Student: The target is large ribosomal subunit protein uL22 from the Microgenomates group, and the binder is a nanobody.

Target sequence: MQVKAEAKYLPISPRKVRLVADLIRGKSMGESLVLLENIPKKGAYFLKKLIYSASANAVNNLNLKEENLVVNQLLVDEGPRVKRMDKSHGARFNRGIIRKRTSHVKVILEERKNK

Starting nanobody, numbered sequentially along its chain: QVQLVESGGGLVQPGGSLRLSCAASGSISNIYRMGWYRQAPGKQRELVAHIYGRSFTNYADSVKGRFTISRDNAKNTVYLQMNSLKPEDTAVYYCNELRYPFDSGYRVIGDAYDSWGQGTQVTVSS

Predicted complex (target, then binder):
């Protein structure tokens, strides 16, 4: 049985999210939360919230046991870029435009049957 | 708000044991983690142990093998069993609970928030 959660428009580039996602893909839900707590990066902050959301849904709505949940998939897609003013220039005629990347992330938790 | 009530502190000789309890009010469905921290005089508060869910634990190196965190979800209570106590374990021990707000679909809709107990004194002295 699979449980999904999705977060869109995260203010972090897909590359940065994928670095953290690669560390936890395939691990148990509990191991993933402990590991993410020890990673001081924005990607870990967003991923722990998303994984916890999916696990809470699995436990409370589907009555699954949290010890049986595995992070089966972490799908990281590019979201729209968001324009920002570059404030490093002093005069407003010299202001640049910076386009910040965003990310869409979907987690799929799966119930492990044969452990 | 959520109230955390610690108990079980006291004076004990080196090598002794104590069990701390922390009872929390409210629903258990949005508890991300529970745990214990301690603060000795003149020092910063430090992590002792966390428990995520029912069985995933994390301990400070200084207490591994001596302390055990556990949780009774039916009573919304977390315990810290402290064995082989040493004088350096002397501190005020604080219960902590971290929650995330959920919508009806268990989507996280805000920042995590901490709740702290008022602390219980543990003194290890001969």
């Amino acid at each position: 049985m699979q449980v999904k959660a999705e977060a869109k428009y995260l203010p972090i580039s897909p590359r940065k999210v994928r670095l953290v996602a690669d560390l936890i893909r395939g691990k148990s839900m509990g191991e993933s939360l402990v590991l993410l707590e020890n990673i001081p990066k924005k990607g870990a902050y967003f991923l722990k919230k998303l994984i916890y959301s999916a696990s809470a849904n699995a436990v409370n709505n589907l009555n699954l046991k949290e010890e049986n949940l595995v992070v089966n998939q972490l799908l990281v897609d590019e979201g729209p870029r968001v324009k920002r003013m570059d404030k490093s220039h002093g005069a407003r005629f010299n202001r640049g435009i910076i386009r910040k990347r965003t990310s869409h992330v979907k987690v799929i938790l799966e119930e492990r049957k044969n452990k | 708000q959520v109230q955390l009530v610690e108990s079980g502190g006291g004076l004990v000789q080196p090598g002794g044991s104590l069990r701390l309890s922390c009872a929390a009010s409210g629903s258990i469905s949005n508890i991300y983690r529970m745990g214990w921290y301690r603060q000795a005089p003149g020092k910063q508060r430090e992590l002792v142990a966390h428990i995520y869910g029912r069985s995933f634990t994390n301990y400070a190196d200084s207490v591994k093998g001596r302390f055990t965190i556990s949780r009774d979800n039916a009573k919304n209570t977390v315990y810290l069993q402290m064995n082989s106590l040493k004088p350096e374990d002397t501190a005020v021990y604080y219960c902590n609970e971290l929650r995330y707000p959920f919508d009806s679909g268990y989507r996280v809709i805000g920042d995590a928030y901490d709740s702290w107990g008022q602390g219980t004194q543990v003194t290890v002295s001969s």

Where is the site?

Tutor: On the target's helices, roughly from Met29 to Glu66. All structures and outcomes here are computed, not measured. Each candidate mutates the parent, the best binder so far, and is compared with it.

Student: How does Asp111 to Glu, in CDR3, alter recognition?

Tutor: Predicted recognition is about the same, so the parent stays. Both acids hydrogen-bond to target Tyr45, and the extra length brings no evident gain.

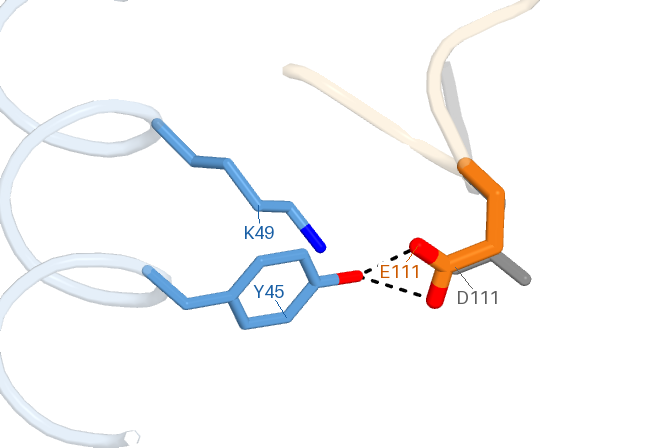
Asp111 to Glu beside target Tyr45 and Lys49, with the old side chain gray, the new one orange and target residues blue. Here and below, any dashes link polar atoms that lie close in one sampled model; the text goes by what most predictions agree on, which may be fewer bonds.

Student: Verdict on Tyr32 to Asn, in CDR1?

Tutor: Neutral in the predictions, and not kept. Tyrosine packs against target Leu33 and Tyr52, with a backbone hydrogen bond to the latter, which asparagine only grazes. New packing by binder Asn30 and Ile31 may compensate.

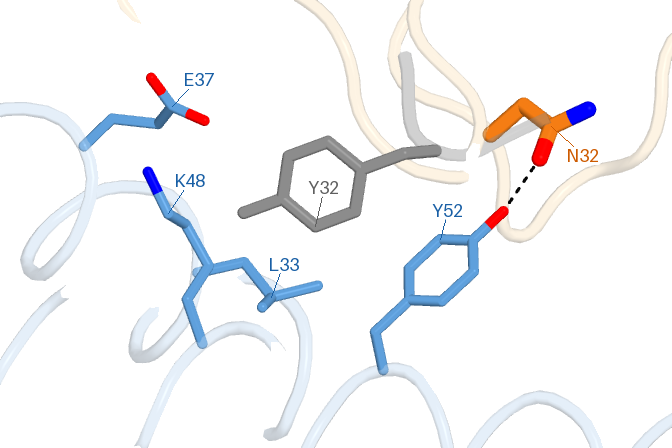
Tyr32 to Asn near target Leu33, Glu37 and Tyr52.

Student: Is Arg33 to Tyr with Gly53 to Asp likely to hurt?

Tutor: Yes, predicted binding is far worse, with no reliable pose. Tyrosine cannot replace arginine's salt bridge to target Glu37, and aspartate brings negative charge near target Glu66. Either could be responsible.

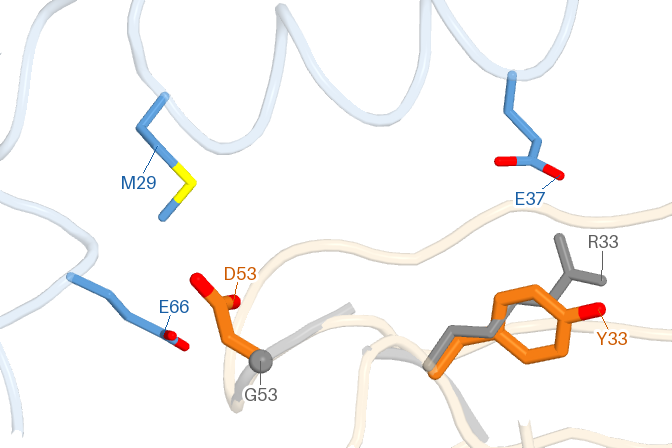
Arg33 to Tyr and Gly53 to Asp, overlaid on the parent's pose, near target Glu37 and Glu66.

Student: How do Ser55 to Gly and Phe102 to Met affect recognition?

Tutor: Predicted recognition improves, making this the parent. In CDR2, serine brushes target Glu66, while glycine has no steady partner. In CDR3, methionine keeps phenylalanine's packing on target Tyr52 and Ala56. The backbone bond to target Ser53 passes from binder Tyr106 to Val108. Added flexibility may help, but neither mutation can take sole credit.

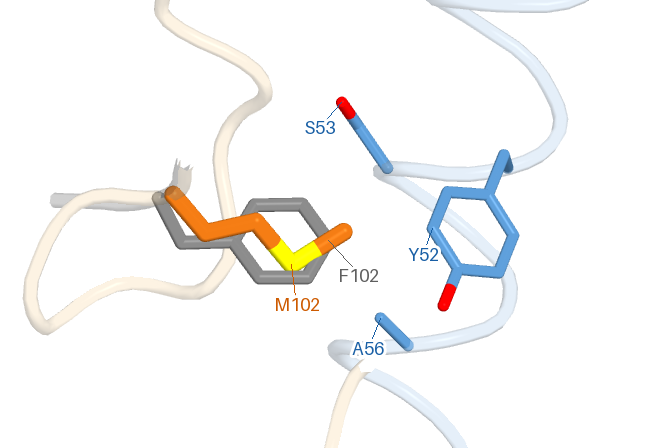
Phe102 to Met beside target Tyr52, Ser53 and Ala56.

Student: Verdict on Gly53 to His with Tyr106 to Gln?

Tutor: Strongly detrimental in the model, which finds no convincing pose. Histidine adds bulk near target Glu66, and glutamine removes the ring lying across target Ala56, Asn57, Asn60 and Asn61. Their effects cannot be separated.

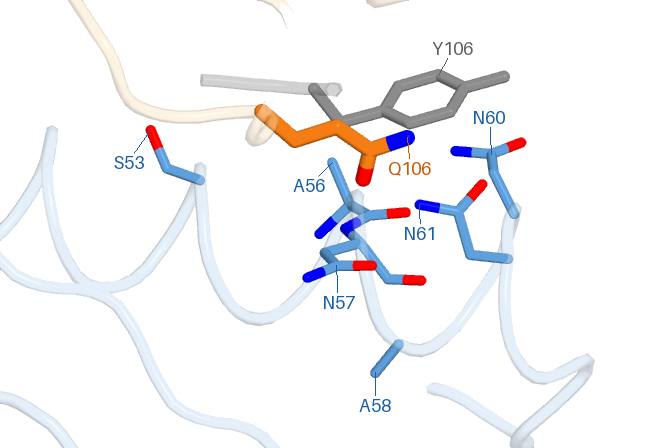
Tyr106 to Gln, overlaid on the parent's pose, near target Ala56, Asn57, Asn60 and Asn61.

Student: Is Arg54 to Ile likely to hurt?

Tutor: No, it is predicted to help, and it joins the parent. Arginine makes a backbone hydrogen bond with target Glu66, whereas isoleucine packs against target Met29 and Ser55. Binder Phe56 and Asn58 also gain packing on target Leu33 and Val34, though some CDR1 contacts go. This largely nonpolar patch probably suits a compact hydrophobic side chain.

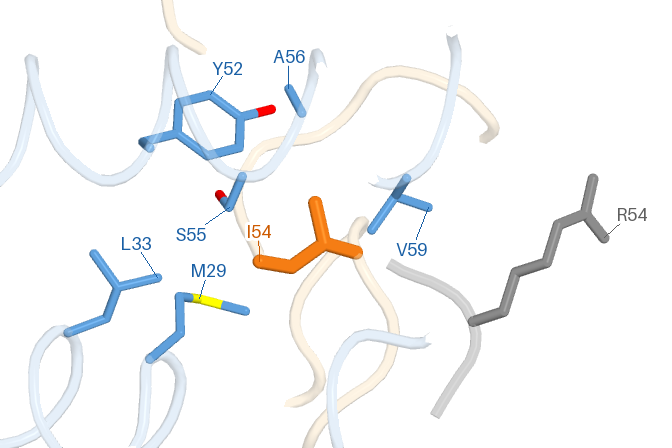
Arg54 to Ile among target Met29, Tyr52, Ser55 and Val59, with the old binder overlaid on the new pose.

Student: How do Val108 to Thr and Gly110 to Leu alter recognition?

Tutor: Predicted recognition worsens sharply, and the pose shifts. Valine packs on target Lys49, Tyr52 and Ser53, with a backbone bond to Ser53. Threonine instead makes a backbone bond to target Tyr45, and leucine finds no lasting contact. Either added polarity or added bulk could be displacing CDR3.

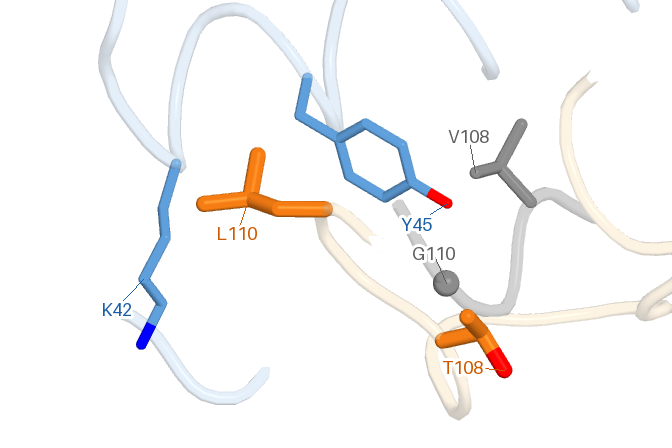
Val108 to Thr and Gly110 to Leu near target Lys42 and Tyr45, with the old binder overlaid on the new pose.

Student: Verdict on Ile31 to Val with Gly55 to Leu?

Tutor: Detrimental, by prediction. Valine loses isoleucine's backbone bond to target Tyr52. Leucine reaches target Glu67, but binder Ile54 and Phe56 lose target Met29 and Leu33 respectively. The new contacts apparently fail to repay that hydrophobic packing.

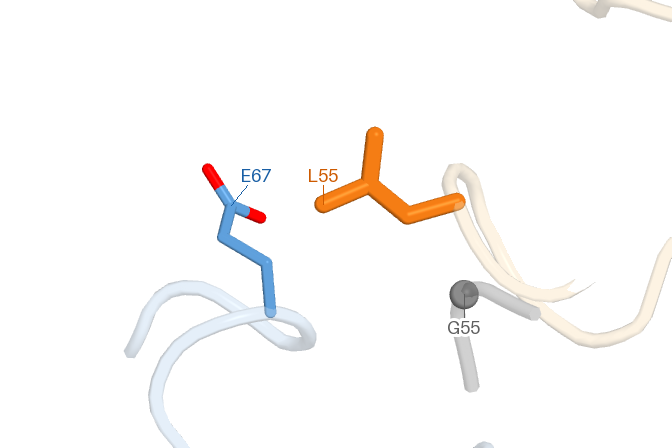
Gly55 to Leu beside target Glu67, with the old binder overlaid on the new pose.

Student: Would Tyr106 to Phe hurt?

Tutor: Yes, predicted binding is worse. The ring still covers target Ala56, Asn60 and Asn61 but loses Asn57, and binder Phe56 loses target Leu33. Tyrosine's hydroxyl may suit this asparagine-rich surface, although it makes no evident hydrogen bond.

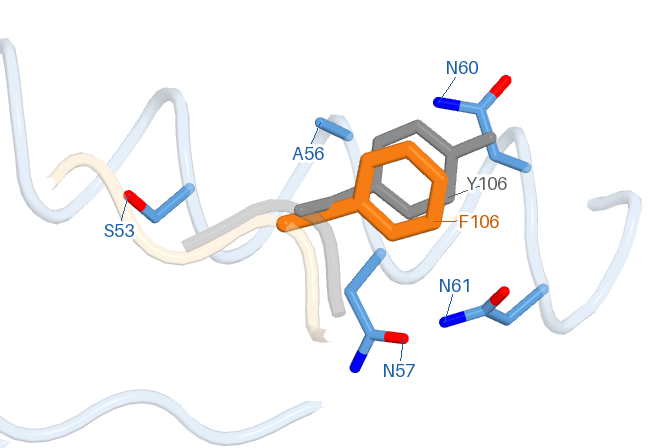
Tyr106 to Phe beside target Ala56, Asn57, Asn60 and Asn61.

Student: What do Gly55 to Leu and Phe56 to Ile do to recognition?

Tutor: Predicted recognition is far poorer, without a dependable pose. The parent's phenylalanine rests on target Gly30, Leu33, Val34 and Glu66. Isoleucine, branched close to the backbone, may fit badly there, or losing glycine may strain the loop.

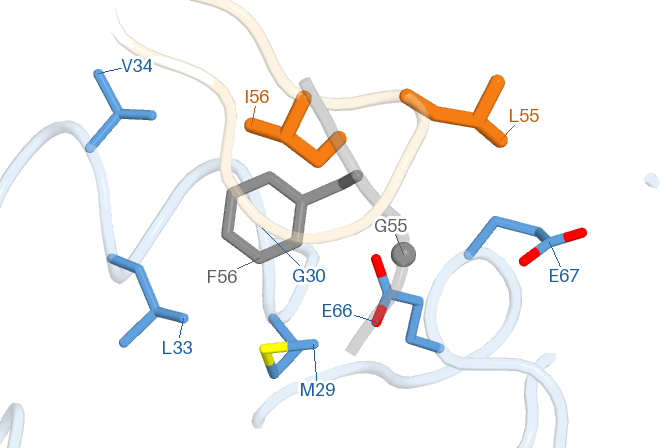
Phe56 to Ile and Gly55 to Leu near target Gly30, Leu33, Val34 and Glu66.

Student: Verdict on Phe56 to Leu with Val108 to Ile?

Tutor: Beneficial in the predictions, so both enter the parent. Leucine keeps target Gly30 and Leu33 while giving up Val34 and Glu66. Isoleucine keeps the packing on target Lys49 and the backbone bond to Ser53. Binder Tyr52 gains a hydrogen bond to target Glu37 and packing on the target's own Tyr52, and binder Ile54 reaches target Val59. Binder Asp111 loses its bonds, but CDR2 may sit better overall.

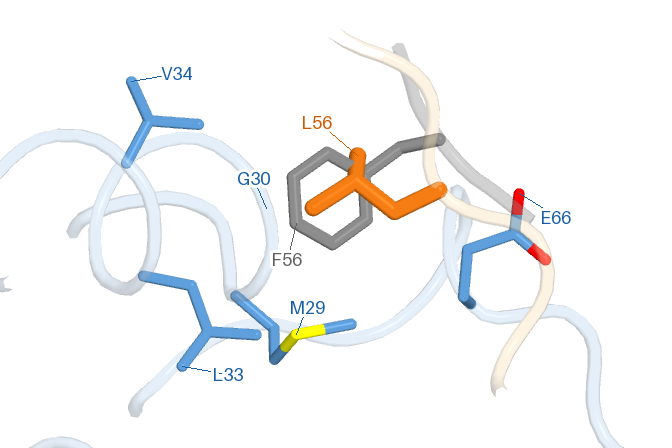
Phe56 to Leu near target Gly30, Leu33 and Val34.

Student: Is Tyr106 to Gly likely to hurt?

Tutor: Yes, the model expects weaker binding. Glycine merely skims target Ser53 and Ala56, losing this parent's backbone bond to Ser53 and its cover over the asparagines. That probably leaves CDR3 less well anchored.

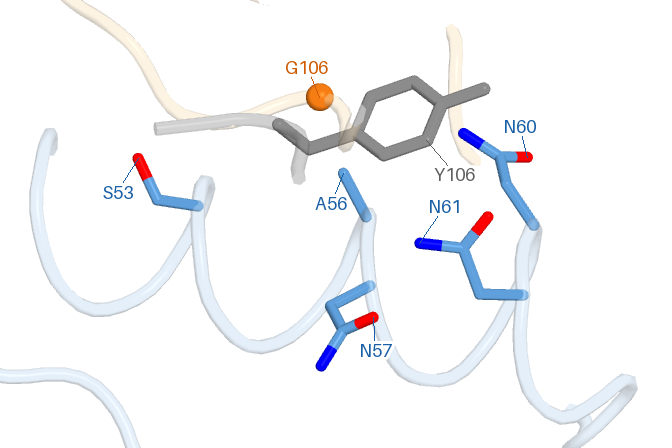
Tyr106 to Gly beside target Ser53, Ala56, Asn57 and Asn60.

Student: How do Gly53 to Tyr and Leu56 to Phe alter recognition?

Tutor: Predicted recognition worsens greatly. Tyrosine only brushes target Tyr52 and Asn60, phenylalanine trades target Leu33 for Val34, and the binder's Tyr52 stops packing on the target's. Earlier parents tolerate Phe56, so I suspect the glycine replacement, without proof.

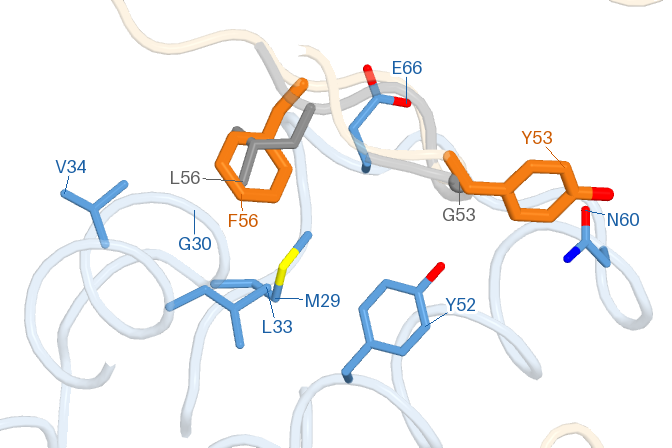
Leu56 to Phe and Gly53 to Tyr near target Leu33, Val34, Tyr52 and Asn60.

Student: Verdict on binder Tyr52 to Glu with Tyr106 to Val?

Tutor: Severely detrimental in the model, with no trustworthy pose. Glutamate replaces a hydrogen-bond partner of target Glu37 with a like charge, inviting repulsion. Valine is probably also too small to span the target's asparagines.

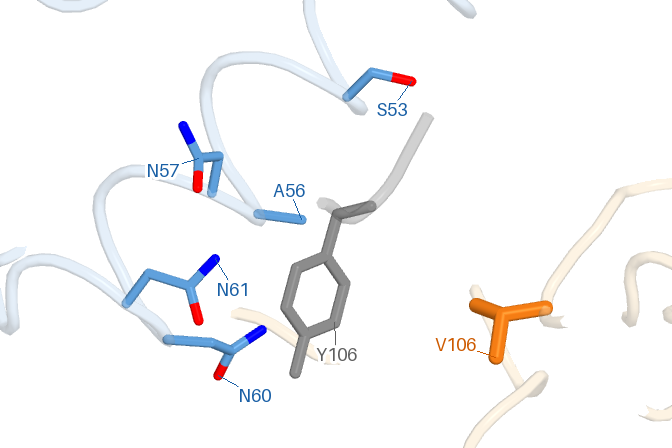
Tyr106 to Val, overlaid on the parent's pose, near target Ala56, Asn57, Asn60 and Asn61.

Student: Would Arg33 to Lys with Tyr106 to Asn hurt?

Tutor: Yes, predicted binding drops. Lysine preserves the salt bridge to target Glu37. Asparagine keeps target Ser53, Ala56 and Asn57 and hydrogen-bonds to Asn60, but loses Asn61. Reduced coverage is plausible as a cause, though lysine may contribute.

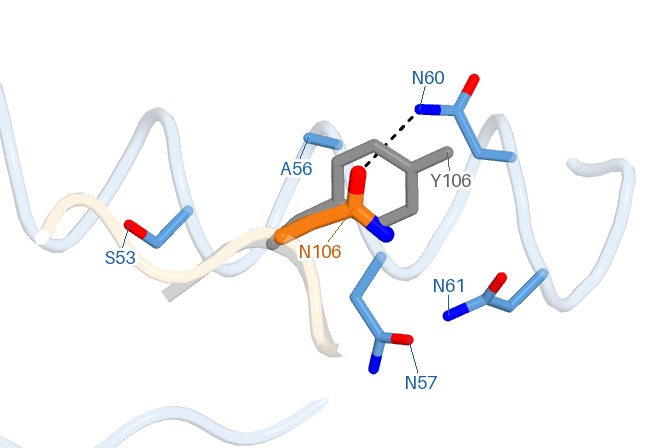
Tyr106 to Asn beside target Ser53, Asn57, Asn60 and Asn61.

Student: How does Leu56 to Asn alter recognition?

Tutor: Predicted recognition falls steeply, and no credible pose emerges. Leucine packs on target Gly30 and Leu33, where a similarly sized polar amide would probably shed water without finding hydrogen-bond partners.

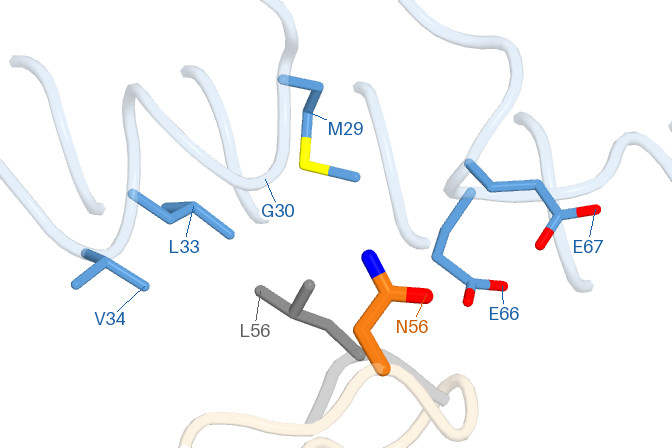
Leu56 to Asn, overlaid on the parent's pose, near target Gly30 and Leu33.

Student: Verdict on Asn58 to Phe with Tyr106 to Ala?

Tutor: Heavily detrimental, by prediction. Phenylalanine packs on target Val34, as asparagine does, while alanine retains only a glancing contact with target Ser53. Losing the tyrosine probably matters, but glycine there costs less, so phenylalanine may share the blame.

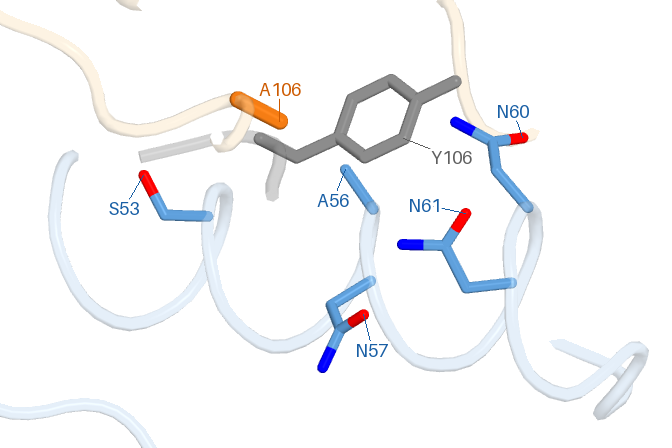
Tyr106 to Ala beside target Ser53, Ala56, Asn57 and Asn60.

Student: Which design is best overall?

Tutor: The one carrying Arg54 to Ile, Ser55 to Gly, Phe56 to Leu, Phe102 to Met and Val108 to Ile. Its interface is confidently modelled, and its predicted binding is far better than the starting nanobody's.

Its sequence: QVQLVESGGGLVQPGGSLRLSCAASGSISNIYRMGWYRQAPGKQRELVAHIYGIGLTNYADSVKGRFTISRDNAKNTVYLQMNSLKPEDTAVYYCNELRYPMDSGYRIIGDAYDSWGQGTQVTVSS

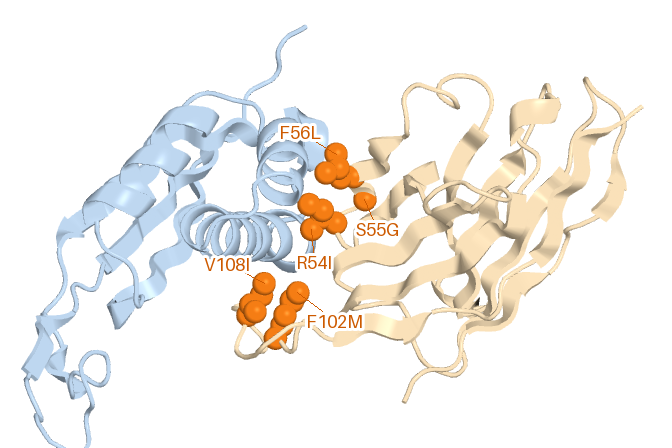
The final complex, with the target pale blue, the binder pale orange and side chains that differ from the start as orange spheres.

Student: What does this target want from a binder?

Tutor: The predictions favor hydrophobic side chains in CDR2: Ile54 against target Met29, Tyr52 and Val59, and Leu56 against target Gly30 and Leu33. They favor tyrosine at binder position 106, across target Ala56 and the asparagines, where even phenylalanine falls short.

In the best model, binder Arg33 supplies a positive charge for target Glu37, and binder Tyr32 and Tyr52 hydrogen-bond to it. Nonpolar binder Met102 and Ile108 pack on target Tyr52 and Lys49 respectively.

The predictions argue against shrinking binder Tyr106 or putting a polar residue at position 56. With less certainty, since these mutations come in pairs, they also disfavor acids facing the target's glutamates and bulk replacing binder Gly53, Gly55 or Gly110.